The target was Ribonuclease P protein component 4 from the DPANN group, and the binder was a 74-residue minibinder.

Target sequence: MLKHAWKKIASERIAILFRQAEDAAKSGNLERATRYLFLARKLAMKYNLRFSREQRRKFCHKCYTWLQPGKNLEVRINSKLKAVEYICKSCGHINRYPYIKEKKAKKQVHQSEKTKK

Starting binder sequence: QPESAEDALAEDDEELDNLFLEMILSDNPEELEEKLRKVKSKIREKLRKGEISEKAAEDYLQMAEDYYEAVKNQ

Predicted complex (target, then binder):
């Protein structure tokens, strides 16, 4: 089999699996979401594919559990590191991502914290 | 990474996961439907043999159906 032809197909199927994972997580099934992600990771490993930036932020990089706002994800701003922190409540790992100095990200974090209280 | 993936899943089944991957990599509607039937048949077989729980079987079956619905119109 030609690996290059399958890389494009695998990439498209990974996107579908991420959509299915997101739908499952929004319906309350984090275990199913994590299983979709596991399958997507197996495809990515098989074809030496990297996830997009958006895809990489959907899961914890230590335990590979799907991260869902309002369930197992806490988001906060770390001004000292100039990063948004995605904290996995399942394993405690802090997934850090650089932020652009925009109020939009800060507003979203603030609203999430109010809703949890 | 593989170690973390195994630790994150409560009831994974390597044979079912591989059959799922075969279905996911289907290149046409006839192959997709054939692989869907194969996945479902294996899930039911493993449930009858006690190799997976009823909860795991329901989860795998729902995933197979949801994936099929997501791609059949593409």

All structures and all changes in binding reported here were computed, not measured. Each mutant was compared with the reference, meaning the best design so far; at the outset this was the starting binder.

## F20Q, L21W and Q62H

Three mutations were made together. On helix 1 of the binder, F20 packed on the target's L39, and L21 packed on L39, K42 and L43. On helix 3, Q62 packed on the target's R32. For the binder in complex with the target, the triple mutant was predicted to be a strongly affinity-reducing change, and the reference was kept. Q20 still touched L39, and H62 added a hydrogen bond to R32. W21 reached K42, L43 and K46 but no longer L39, and the pose shifted. The larger tryptophan probably fitted poorly where leucine had sat, although the three mutations were not separated.

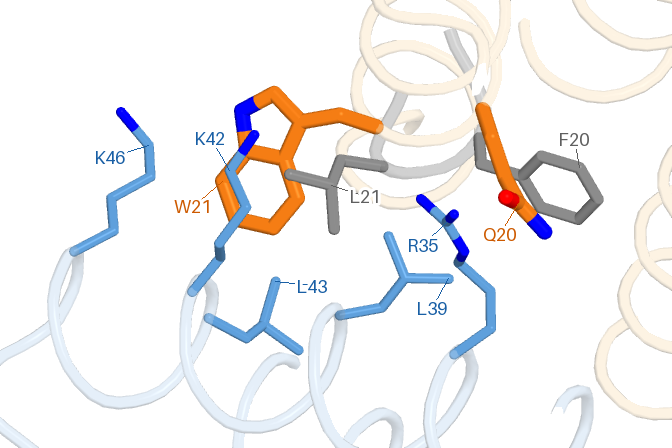
Close-up of L21W and F20Q, with the old side chains in gray, the new ones in orange and target residues R35, L39, K42, L43 and K46 in blue. Dashes in these pictures mark polar contacts in a single prediction; only those that persist from model to model count as bonds in the text.

## E11K, L21D and Y60K

E11, in the loop before helix 1, made a backbone hydrogen bond to the target's R35. L21 packed on L39, K42 and L43, and Y60 on helix 3 packed on R35 and hydrogen-bonded to it. All three were replaced with charged residues. In silico, the mutant's affinity declined far below that of the reference, which stayed in place. K11 had no steady contact with the target, D21 made only marginal contact with K42 and L43, and K60 sat near R35, a residue of the same charge. The likely reason was electrostatic and polar mismatch: a lysine facing an arginine, and an aspartate where leucine had packed on L39 and L43.

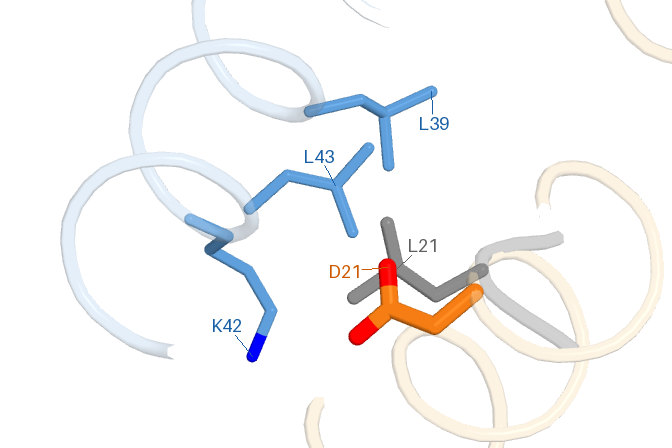
Close-up of L21D, with target residues L39, K42 and L43.

## F20L and L21V

Both mutations were conservative, trading one hydrophobic side chain for a smaller one. F20 packed on the target's L39; L21 packed on L39, K42 and L43. With F20L and L21V, the overall complex was predicted to be much more loosely bound, so the reference did not change. L20 kept its contact with L39, but V21 packed only on K42 and K46, losing both target leucines. The pose also shifted, and D59 lost its salt bridge with R32. A plausible reason was that the shorter valine could not fill the space leucine had occupied.

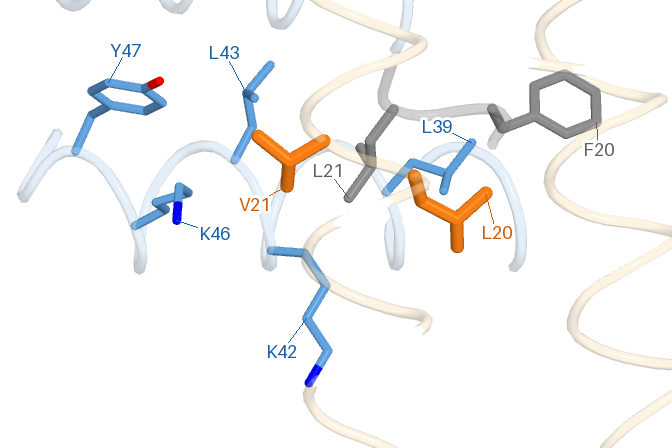
Close-up of L21V and F20L, with target residues L39, K42, L43, K46 and Y47.

## L25A, D66Y and Q74K

L25, on helix 1, packed on the target's W6, L43 and Y47. D66, on helix 3, and Q74, at the chain's end, were only marginally in contact with the target. Note on this mutant: predicted binding went down by a large margin, and the reference was retained. A25 kept no more than a slight contact with W6. Y66 gained packing on Q20, while K74 stayed peripheral. The pose shifted, and V71 lost its packing on I16. Loss of hydrophobic bulk at position 25 probably contributed, since alanine is too small to replace leucine's contacts.

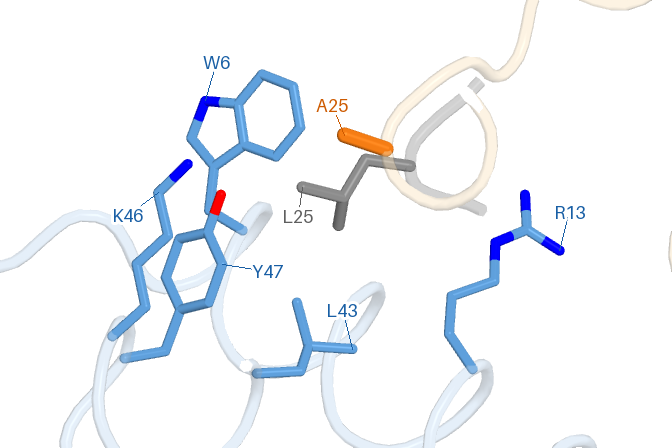
Close-up of L25A, with target residues W6, R13, L43, K46 and Y47.

## L21I, D59N and Q62N

L21 packed on the target's L39, K42 and L43. On helix 3, D59 formed salt bridges with R32 and R35, and Q62 packed on R32. The combination of L21I, D59N and Q62N was predicted to make binding weaker, and the reference stood. I21 kept only L43. N59 still packed on R35 but had no charge with which to form a salt bridge, and the shorter N62 made little contact with R32. D66 gained a salt bridge with R32, which evidently did not compensate. The loss of negative charge beside two arginines was a likely factor, but not an isolated one.

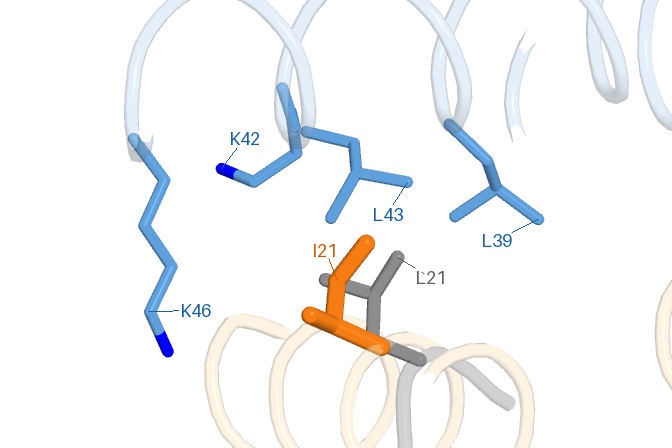
Close-up of L21I, with target residues L39, K42, L43 and K46.

## I24Q and M63I

I24, on helix 1, packed on the target's R13 and L17, and its backbone hydrogen-bonded to R13. M63, on helix 3, packed on R32, R35 and Y36, with a backbone hydrogen bond to Y36. Predicted affinity after I24Q and M63I stood far below that of the reference, which was carried on unchanged. The model did not place this mutant on the target with confidence, so no new contacts could be read for Q24 or I63. One possible reason was that a polar glutamine suited the hydrophobic contact with L17 poorly; the effect of M63I could not be judged separately.

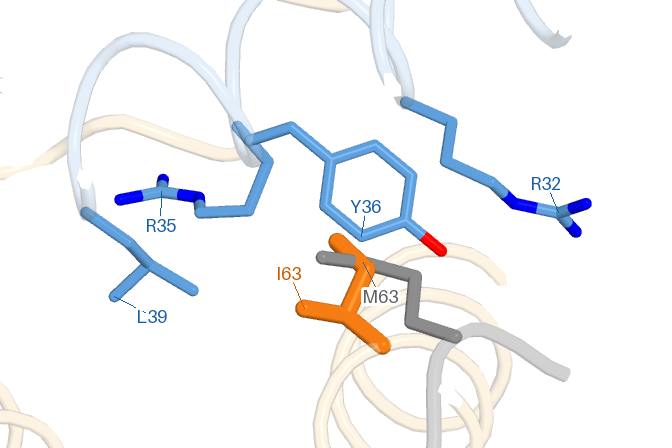
Close-up of M63I, with target residues R32, R35, Y36 and L39.

## Q1Y and I24D

Q1, at the start of the binder, lay at the margin of the target's R41 and Y64. I24 packed on R13 and L17 and made its backbone hydrogen bond to R13. For the binder in complex with the target, this double mutant was predicted to be a severely affinity-reducing change, leaving the reference as it was. Y1 found no steady contact. D24 kept the backbone hydrogen bond and gained a salt bridge with R13, but its packing on L17 was gone, S26 lost its own backbone hydrogen bond to R13, and the pose shifted. The new salt bridge probably did not repay the loss of a hydrophobic side chain.

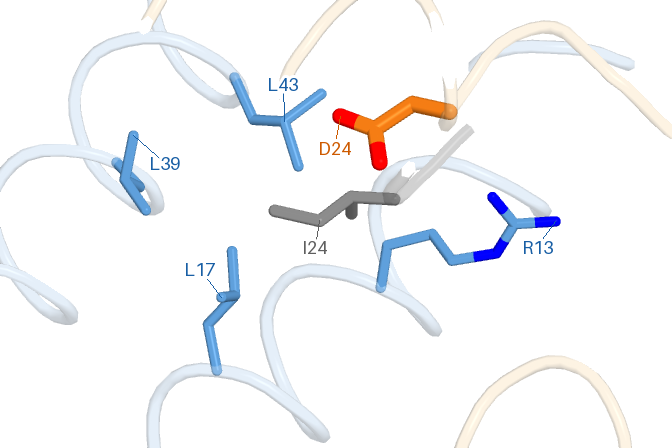
Close-up of I24D, with target residues R13, L17, L39 and L43.

## L9E, F20L and L25Y

L9, in the loop before helix 1, packed on the target's T34, R35 and F38. F20 packed on L39, and L25 on W6, L43 and Y47. In silico, the mutant's affinity declined relative to the reference, which was kept. E9 had no steady contact with the target, and L20 still packed on L39. Y25 held L43 and picked up K46 but lost W6 and Y47, in a shifted pose. The bulkier, more polar tyrosine was probably a poor substitute for leucine among these residues, though the change at position 9 may also have mattered.

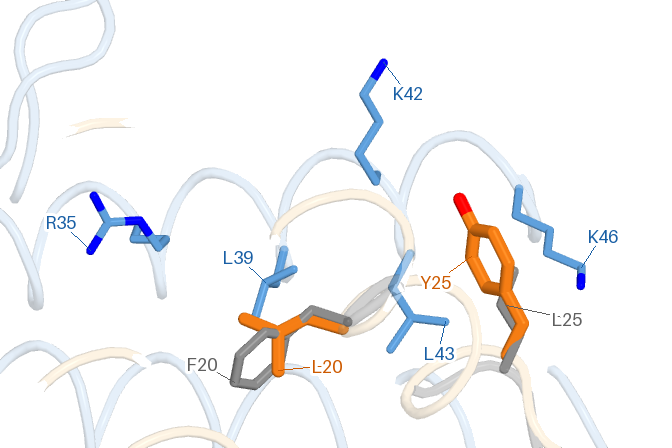
Close-up of L25Y and F20L, the old binder laid onto the new pose, with target residues R35, L39, K42, L43 and K46.

## A5V and M63Q

A5, near the start of the binder, packed on the target's F38. M63 packed on R32, R35 and Y36 and made a backbone hydrogen bond to Y36. With A5V and M63Q, the overall complex was predicted to be much more loosely bound, and the reference remained. V5 lost steady contact with the target. Q63 hydrogen-bonded to R35 and packed on R35 and Y36, but it lost R32 and the backbone hydrogen bond. The new polar contact apparently did not offset these losses, and the share owed to each mutation was unclear.

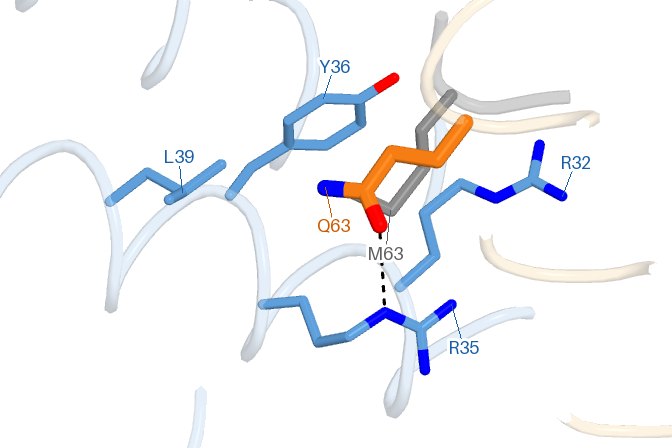
Close-up of M63Q, with target residues R32, R35, Y36 and L39.

## A5E and L21F

A5 packed on the target's F38, and L21 on L39, K42 and L43. Note on this pair: predicted binding went down sharply, and the reference was not replaced. E5 made no steady contact. F21 kept L39 and K42 but lost L43, while neighboring D17 lost its packing on F38 and L39. The rigid aromatic ring probably did not fit as leucine had, although A5E may have contributed as well.

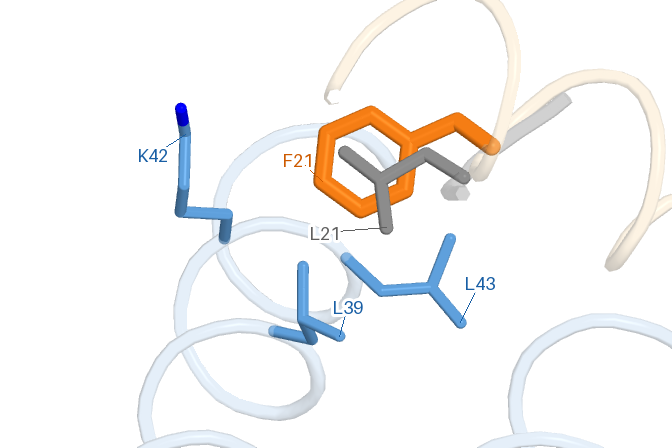
Close-up of L21F, with target residues L39, K42 and L43.

## A5L and D59F

A5 packed on the target's F38, and D59 formed salt bridges with R32 and R35. The double mutant was predicted to make binding much weaker, so the reference held. L5 had no steady contact. F59 packed on R35 but could form no salt bridge, and the pose shifted. Replacing a negative charge beside two arginines with a neutral ring was a likely cause of at least part of the loss.

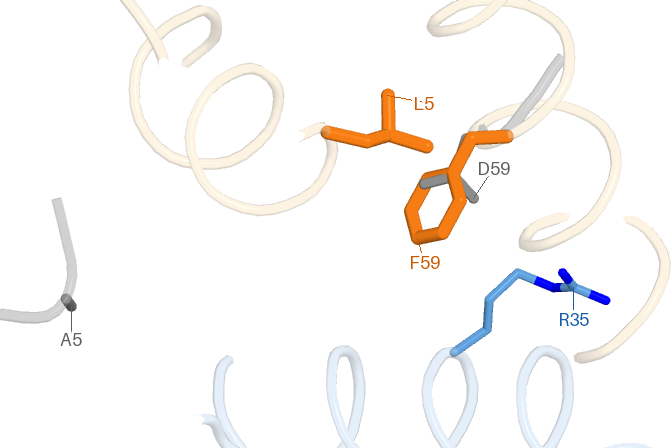
Close-up of D59F and A5L, the old binder laid onto the new pose, with target residue R35.

## A8P and D27L

A8, in the loop before helix 1, made only slight contact with the target's C63 and T65. D27, in the loop after helix 1, lay at the edge of I9. Predicted affinity after A8P and D27L stood above that of the reference, and the double mutant became the new reference. P8 packed on T34 and Y64, and L27 packed on W6. Both positions had gone from marginal contact to packing. At position 27, a hydrophobic side chain probably suited the neighboring W6 and I9 better than a charged one.

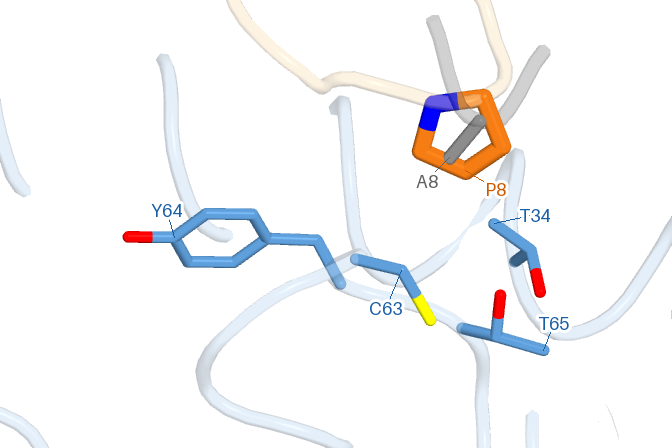
Close-up of A8P, with target residues T34, C63, Y64 and T65.

## S26Q and Y67F

S26, in the loop after helix 1, made a backbone hydrogen bond to the target's R13. Y67, on helix 3, packed on I16 and L17. For the binder in complex with the target, this double mutant was predicted to be an affinity-reducing change, and the reference with P8 and L27 was retained. Q26 lost the hydrogen bond and only grazed R13, whereas F67 kept both of its contacts. P8 also lost its packing on T34. The missing hydrogen bond was the more visible defect, but the two mutations were not tested apart.

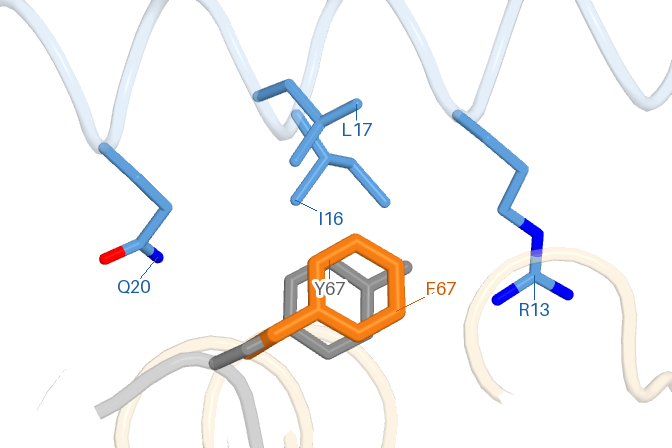
Close-up of Y67F, with target residues R13, I16, L17 and Q20.

## S26D, L27P and Y60H

S26 held its backbone hydrogen bond to the target's R13, L27 packed on W6, and Y60 in this reference had only slight contact with R35. In silico, the triple mutant's affinity declined relative to the reference, which went forward unaltered. D26 lost the hydrogen bond, and P27 made only weak contacts around W6 and I9. H60 did gain a hydrogen bond to R35 and packing on it, but D59 lost its salt bridge with the same arginine. Proline's smaller side chain probably gave up the packing that leucine had provided.

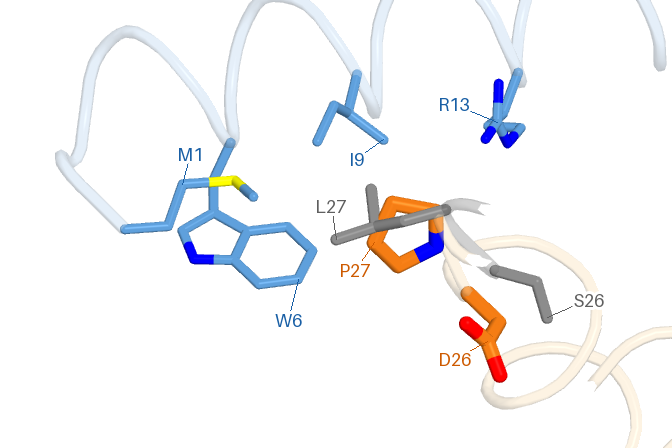
Close-up of L27P and S26D, with target residues M1, W6, I9 and R13.

## F20I and M63Q

F20 packed on the target's L39. M63 packed on R32, R35 and Y36, with its backbone hydrogen-bonded to Y36. With F20I and M63Q, the overall complex was predicted to be more loosely bound, and the reference was kept. I20 hardly reached L39. Q63 retained the backbone hydrogen bond and Y36 but lost its packing on both arginines. D66 gained a salt bridge with R32, while D59 lost its own with R35. The reduced reach of isoleucine was a probable factor, alongside the change at position 63.

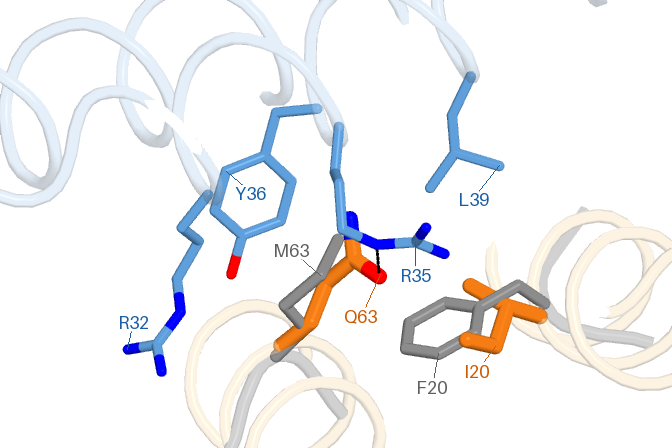
Close-up of M63Q and F20I, with target residues R32, R35, Y36 and L39.

## L9G, F20M and M23F

L9 packed on the target's T34, R35 and F38, F20 packed on L39, and M23, on helix 1, had no steady contact with the target. Note on this mutant: predicted binding went up, and it replaced the reference. G9 kept only slight contact with its former partners, M20 still packed on L39, and F23 remained without target contact. Elsewhere, A10 packed on F38 and L27 added I9. These gains may have helped, but the contacts did not show which mutation was responsible.

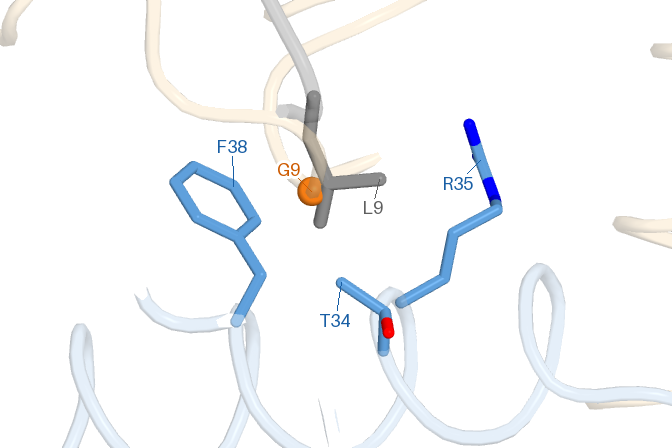
Close-up of L9G, with target residues T34, R35 and F38.

## Final design

The last mutant was the best design overall, carrying A8P, L9G, F20M, M23F and D27L. It was predicted to bind far better than the starting binder.

Final binder sequence: QPESAEDPGAEDDEELDNLMLEFILSLNPEELEEKLRKVKSKIREKLRKGEISEKAAEDYLQMAEDYYEAVKNQ

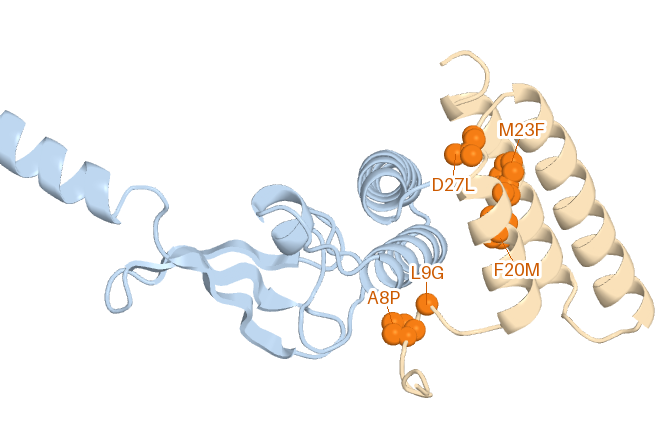
The whole final complex, with the target in pale blue, the binder in pale orange and the side chains that differ from the start as orange spheres.

## What this target wants from a binder

The predictions favored a hydrophobic helix 1. Leucine at position 21 faced the target's L39, K42 and L43, and every mutant that replaced it (with W, D, V, I or F) fared worse. Leucine at 25, against W6 and L43, and isoleucine at 24, against R13 and L17, showed the same trend. Position 20 needed reach to L39; methionine appeared in the best design, although contact there alone did not secure a gain.

On helix 3, the predictions favored aspartate at 59 beside R32 and R35, methionine at 63 against R32, R35 and Y36, and no positive charge at 60. In the loops, they favored proline at 8, leucine at 27 near W6 and I9, and serine at 26, whose backbone bonded to R13. Alanine at 5 was best left alone, while glycine was tolerated at 9.

The things to avoid were charged or polar groups facing the target's hydrophobic residues, lysine near its arginines, and changes in side-chain size at positions already well packed. Since every mutant combined mutations, these remain tendencies, not proven single-residue effects.